Recognition of a DUF2442 Domain by a Nanobody

A surface that mixes hydrophobic side chains with carboxylates poses a double problem: a binder must cover the nonpolar groups without stripping the charged ones of hydrogen-bond partners. The site studied here, on a DUF2442 domain-containing protein from Bacillota, was such a surface, and the binder was a nanobody. All structures and binding changes described are a computational model's predictions, not observations.

Target sequence: MQDYFPVVVQVIPLDNYHVQVFFDNGKIVEYDASSLLQGEVFKPLQDIQVFKDTCTVLNDTLAWDISGDRSLSECIDLDPFMLYELESINHLIA

Starting nanobody: AVQLQASGGGFVQPGGSLRLSCAASGFTSSSYPTGWFRQAPGKEREFVSYISYSGNRTYYEDSVKGRFTISRDNSKNTVYLQMNSLRAEDTATYYCAASQFHTKHAGAYEYWGQGTQVTVSS

Backbone model:
């Protein structure tokens, strides 16, 4: 168990189906969501406009609010520990 | 390769209890939520419960709330489903699965274990 509990505070979806993810301790990672779009439940996100429009922070992590009602129980959200294990991109963003 | 092994199923009378285990192997550094699903003959697979990697978030299908408890011990890479007050409608093959996502949707689960049979009958 890590000493830090990761909390996402901001997400920025990009045109290549990547998402920049900002943690509350200042770490920034880039998550590649393109492989996830092959799943049936994620088919609406294959439309880049839907991918970008529904991408948000819910439950203190990267989420897609496909229903549009910001339901904490019905959104699709990623476990933040997996996101936090990604390599930092802080040096690229400055 | 990730492997999930579900165990702990059996035959039990109504009102009884069982504890299912889902042991994971082949994870090298992955942090995965785990879900339980069940399928009775002739029915679609249905969601039962999930737990986040840290264990801080749990979610239950309405029909099992108050009777089932999901938990995990990450030092053993094992997730548990404590099933109390069992009913005939809980009879099914139970599957554990792993996903990066906190979700009830089976289609978001990447890794699936073999099922363990739970039979509740008088």

Numbering is sequential along each chain rather than by an antibody scheme, and every change was made in the binder.

At the start, CDR3 residues Q100 and H102 paired their backbones with target D79 and D77. Between them, F101 lay in a hydrophobic patch formed by target L36, F42, I76 and L78. CDR2 met target F5, N59, D77, D79 and F81, while CDR1 reached the target helix bearing F81, M82 and E85. Each trial was made from, and compared with, the best design so far, called the working design.

Trial 1. Binding-wise, the F101Y/H105R variant was predicted to be severely impaired. In CDR3, F101 had occupied the hydrophobic patch and H105 had rested on target V41; the variant could not be placed reliably. Bringing a hydroxyl or a charge against nonpolar surface may have cost hydration without compensation, though the two effects could not be separated. Neither change was kept.

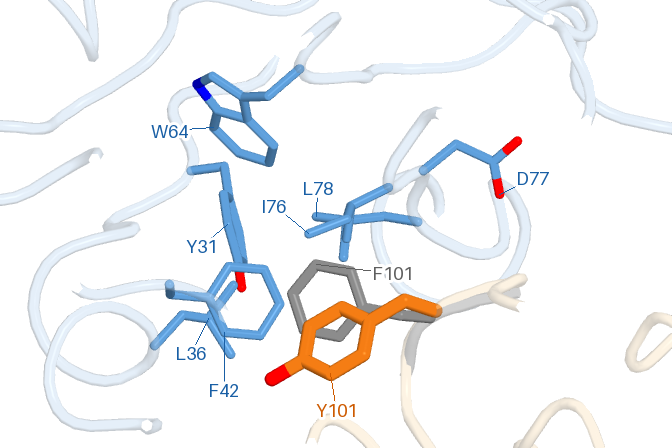
F101Y among target L36, F42, I76 and L78, with the old side chain gray, the new one orange and target residues blue. In every panel, a dashed line is a polar contact in that particular model; the text goes by what most predictions agree on, which may be fewer bonds.

Trial 2. The P33D/H102Y variant showed greatly reduced predicted binding and was discarded. P33 in CDR1 had touched target D79, and H102 had hydrogen-bonded to target D77 and D79. No dependable complex emerged. An added carboxylate could have repelled these acids, and tyrosine may have been unable to reproduce the imidazole's bonding geometry.

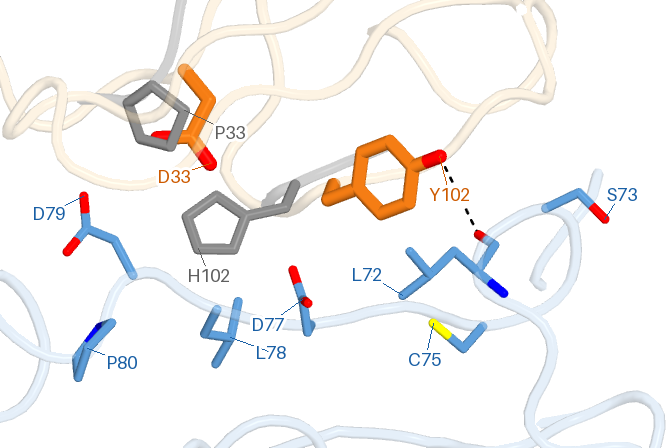
H102Y and P33D beside target D77, L78 and D79.

Trial 3. The S30T/K104R variant's affinity was estimated to be close to that of the working design. Serine and threonine at CDR1 position 30 both merely grazed target E85. In CDR3, arginine lost the salt bridge from K104 to target E74 and found no lasting replacement, suggesting that this ion pair contributed little. The starting sequence remained the working design.

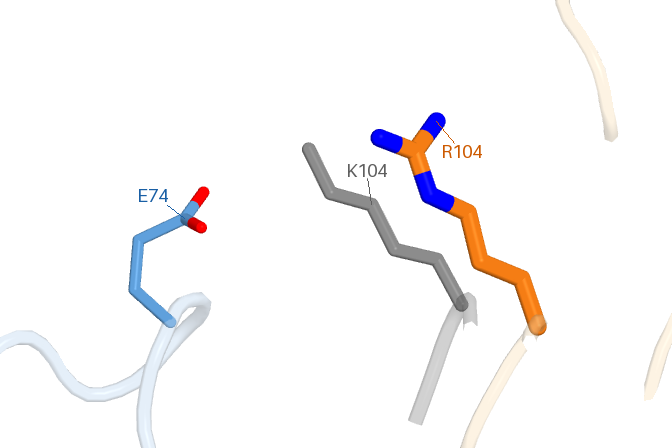
K104R and target E74.

Trial 4. Variant Y32P/A108L, modelled against the target, gave a gain in affinity. A108 in CDR3 had touched only target F42, whereas leucine also reached V41 and I76, and binder H105 gained contact with target I76. Neither residue at CDR1 position 32 engaged the target steadily, and binder S31 lost its contact with target F81 and hydrogen bond to E85. Fuller hydrophobic burial was a plausible cause, although proline may also have helped by shaping CDR1. Both changes were carried forward.

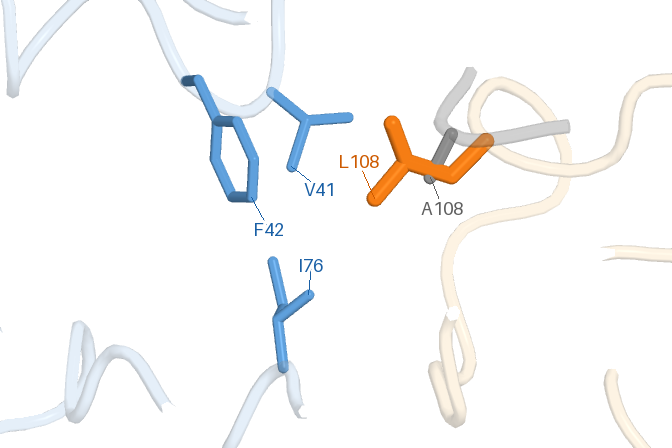
A108L with target V41, F42 and I76.

Trial 5. As for R57Y/H102V, the binder ended up with far weaker predicted binding, and both changes were dropped. In the working design, R57 of CDR2 bonded to the backbone of target N59 and formed a salt bridge with target D60, while H102 bonded to target D77. The variant's position was uncertain, perhaps because the changes removed both a positive charge and a hydrogen-bonding ring from an acidic surface.

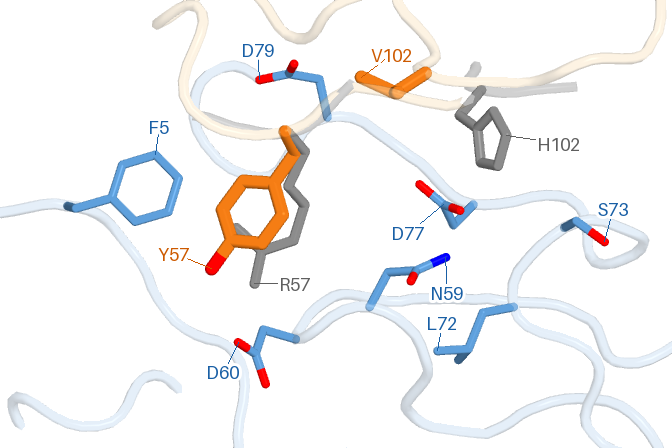
R57Y and H102V, laid onto the earlier design's pose, near target N59, D60, D77 and D79.

Trial 6. Of the working design and the S54T/L108K variant, the better predicted binder by far was the working design, which stayed. S54 of CDR2 had sat against target F5 and F81, and L108 against target V41, F42 and I76. No trustworthy arrangement was found for the variant. Lysine's charge presumably suited the nonpolar patch poorly, though threonine's extra methyl might also have crowded the aromatic rings.

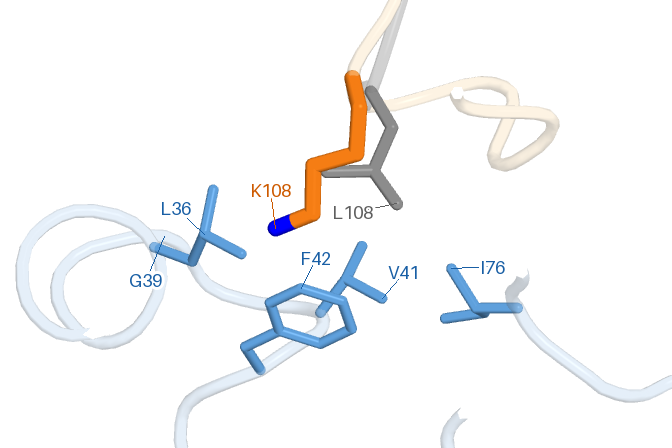
L108K, superimposed on the earlier design's pose, with target V41, F42 and I76.

Trial 7. In binding terms, the N56S/Q100N variant was computed to be impaired and was set aside. Position 56 in CDR2 still touched target F5, and position 100 kept its backbone bond to target D79 and contact with M82. Both side chains became shorter, but the contacts did not explain the loss.

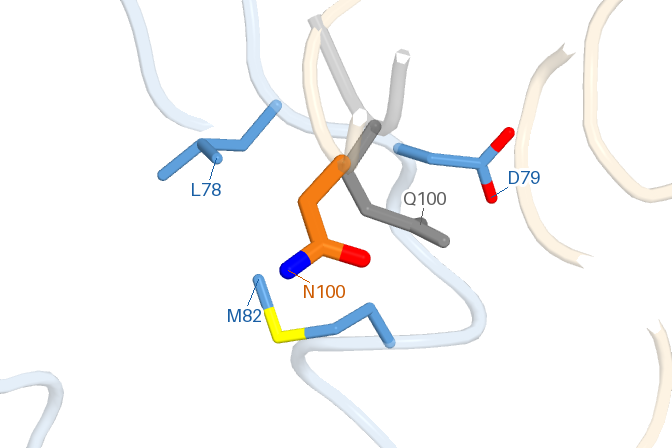
Q100N beside target L78, D79 and M82.

Trial 8. The K104Y/H105Y variant showed sharply reduced binding in the model and was not retained. K104 had paired with target E74, and H105 had lain against target V41 and I76. With adjacent tyrosines, no convincing complex formed. The larger ring at 105 may have fitted poorly, but this trial could not assign the loss to either change.

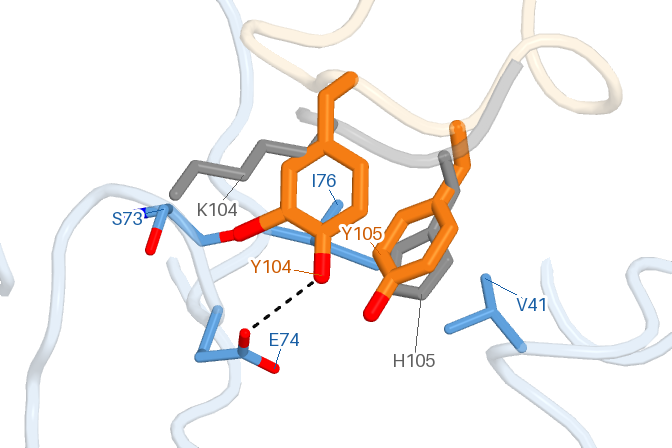
H105Y and K104Y near target V41, E74 and I76.

Trial 9. The N56D/G107E variant's affinity was estimated to be higher than that of the working design. G107 in CDR3 had made no persistent contact; glutamate lay along the target loop from G39 to V41 and hydrogen-bonded to the backbone of E40 and V41. Binder D56 preserved the contact with target F5, while L108 lost touch with target V41. Backbone amides are good partners for a carboxylate, so the new bonds offered a likely explanation, although neither change was tested alone. Both entered the working design.

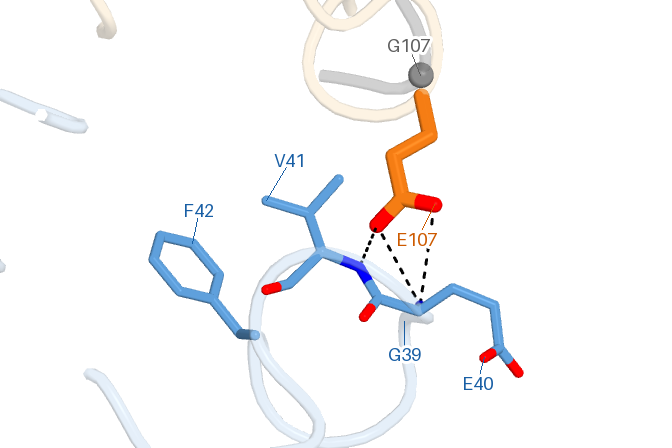
G107E with target G39, E40, V41 and F42.

Trial 10. Variant S52R/Q100L, assessed against the target, gave a large predicted loss in affinity and was rejected. S52 in CDR2 had only brushed target D79, while Q100 bonded to that residue's backbone and touched target M82. The variant had no well-defined placement. Arginine may have been too bulky despite its complementary charge, or leucine may have been ill suited to a partly polar setting.

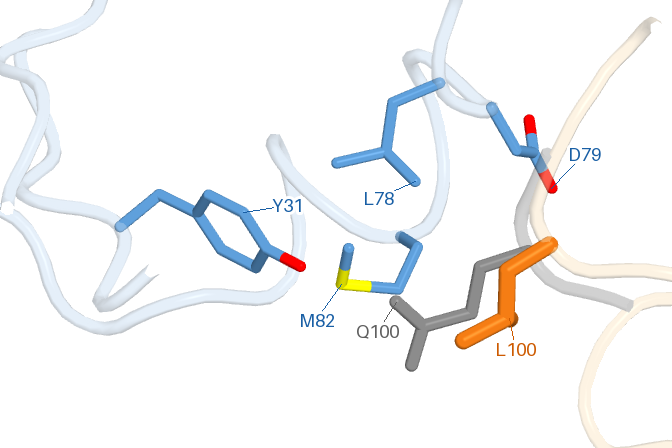
Q100L among target Y31, L78, D79 and M82.

Trial 11. As for S29M/F101G, the nanobody was expected to bind much worse, and the working design stood. S29 in CDR1 had hydrogen-bonded to target E85, and F101 had covered the hydrophobic patch. Methionine lacked the hydroxyl, and glycine removed the entire ring while loosening the backbone. The missing ring seemed the likelier reason that no reliable complex was obtained.

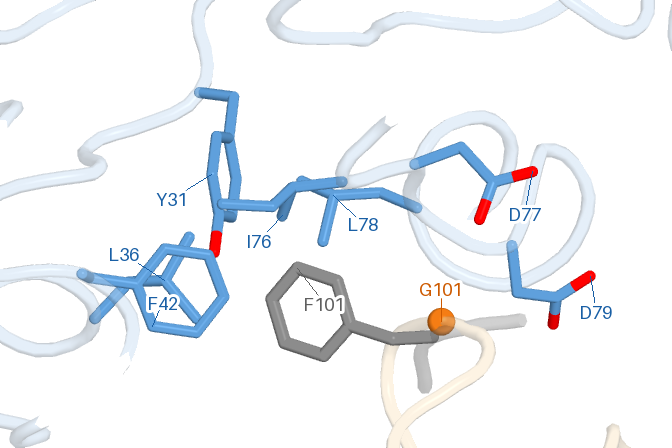
F101G with target L36, F42, I76 and L78.

Trial 12. Between the working design and the H102L/E107T variant, the prediction strongly favored keeping the working design. H102 had bonded to target D77 and D79, and E107 to the backbone of target E40 and V41. Leucine's side chain offers no hydrogen bonds, and threonine was probably too short to reach the loop. Either could explain why the variant's binding mode was unresolved.

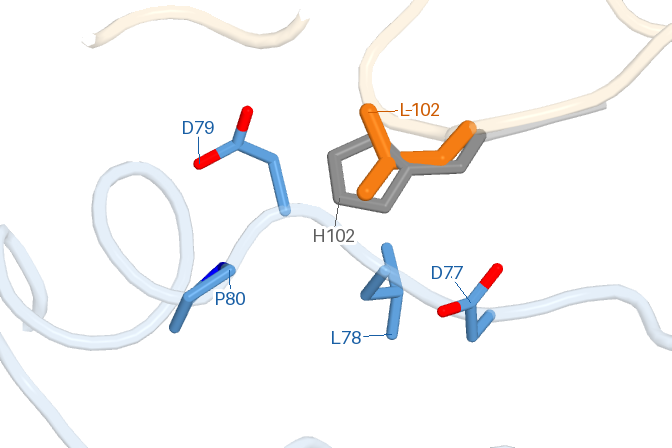
H102L beside target D77, L78, D79 and P80.

Trial 13. Binding-wise, the S52G/D56F variant was predicted to be heavily impaired and was discarded. S52 had lain at the fringe of target D79, and D56 against target F5. Although two phenylalanines can pack favorably, the variant could not be positioned with confidence. The ring may have been too large, or glycine may have made CDR2 too flexible.

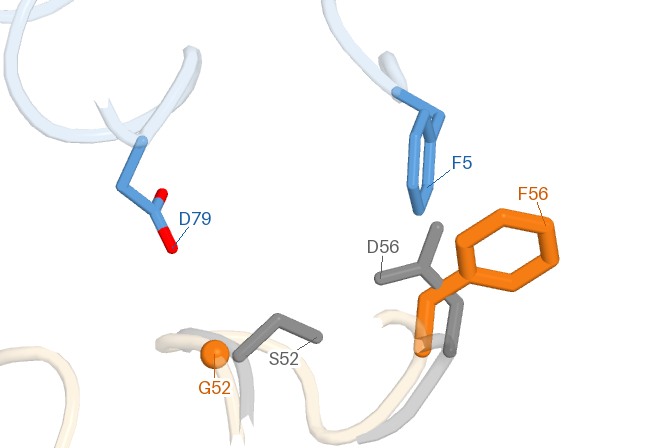
D56F and S52G with target F5 and D79.

Trial 14. The S52N/D56M variant showed much weaker computed binding and was not kept. The same contacts with target D79 and F5 were at stake, and again no credible complex resulted. Serine 52 may have supported the loop's shape despite its slight contact, or position 56 may have disfavored large nonpolar groups; the paired changes left both readings open.

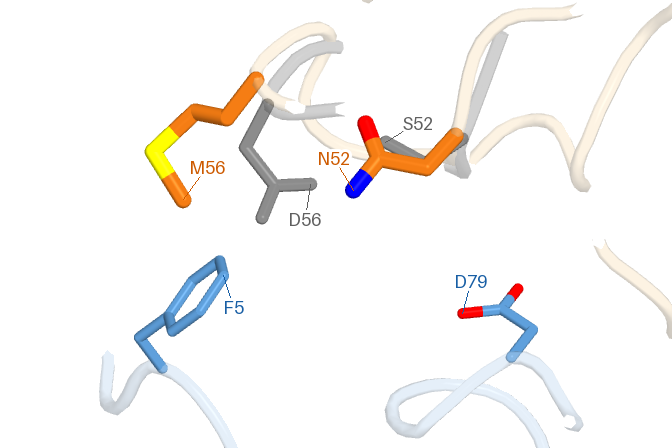
D56M and S52N with target F5 and D79.

Trial 15. The P33V/K104Y variant's affinity was estimated to exceed that of the working design. Valine kept proline's contact with target D79 but not M82, and tyrosine, like lysine by this stage, scarcely reached target E74. Elsewhere, binder P32 gained contact with target D79, Q100 bonded to target Y31, and L108 regained target V41, while Y53 lost target M82. The benefit may therefore have come indirectly, from a small reseating of the loops. Both changes were carried forward, and the tolerance of K104Y pointed to H105Y as the likelier liability in trial 8.

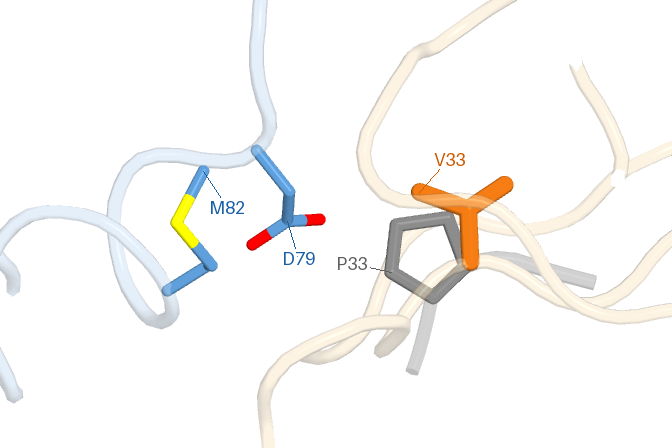
P33V beside target D79 and M82.

Trial 16. Variant P32N/Q100N, modelled against the target, gave a loss in affinity and was dropped. Asparagine 32 gave up proline's contacts with target D79 and M82. N100 kept the backbone pairing but lost the hydrogen bond to target Y31, and binder S31's new contacts with target F81, M82 and E85 evidently did not compensate. Together with trial 7, this suggested that glutamine's extra reach mattered, although Q100N was never tested alone.

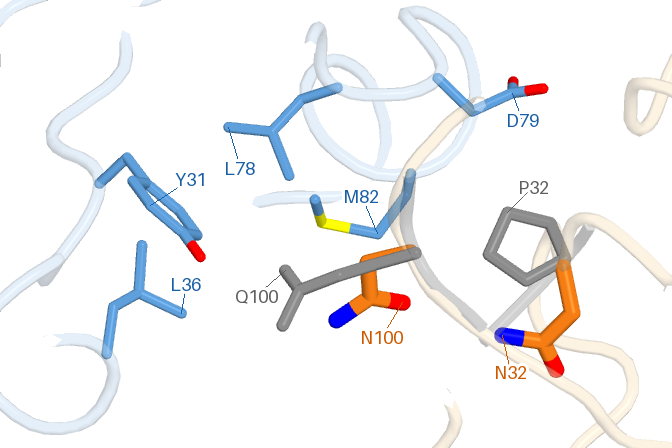
Q100N and P32N near target Y31, D79 and M82.

The best design was that of trial 15, carrying Y32P, P33V, N56D, K104Y, G107E and A108L. It was predicted to bind far better than the starting nanobody, with a confidently modelled interface.

Final nanobody: AVQLQASGGGFVQPGGSLRLSCAASGFTSSSPVTGWFRQAPGKEREFVSYISYSGDRTYYEDSVKGRFTISRDNSKNTVYLQMNSLRAEDTATYYCAASQFHTYHAELYEYWGQGTQVTVSS

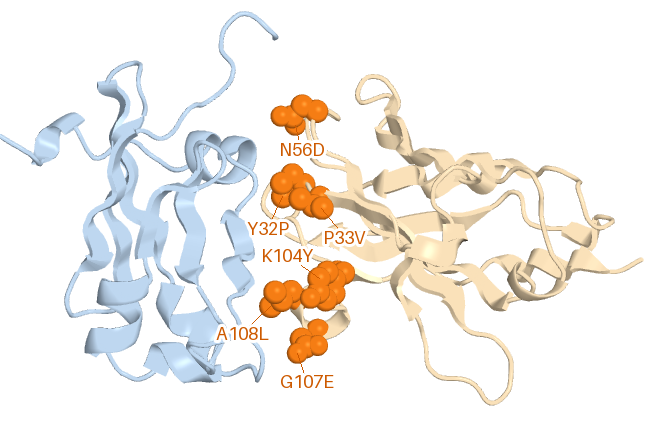
The whole final complex, with the target pale blue, the binder pale orange and side chains that differ from the start as orange spheres.

The predictions favored a binder built around CDR3 positions 100 to 102, paired with the backbone of target D77 and D79. They preferred glutamine at 100, long enough to reach target Y31; phenylalanine at 101 for the hydrophobic patch; and histidine at 102 to bond with both target aspartates. Alongside, they favored histidine at 105, a nonpolar leucine at 108 over target V41, F42 and I76, and glutamate at 107, although in the final model this residue retained only its contact with target V41.

In the supporting loops, the favored arrangement placed binder P32 and V33 against target D79, Y53 against target F81, compact polar residues at 54 and 56 beside target F5, and cationic R57 near the target's acids. A salt bridge from position 104 appeared dispensable. Since changes always came in pairs, individual liabilities remained inferences, but the predictions argued against replacing binder S52 or residues 100 to 102, enlarging 105, putting bulky hydrophobic groups at 56, adding an acid at 33, or bringing charge onto the hydrophobic patch.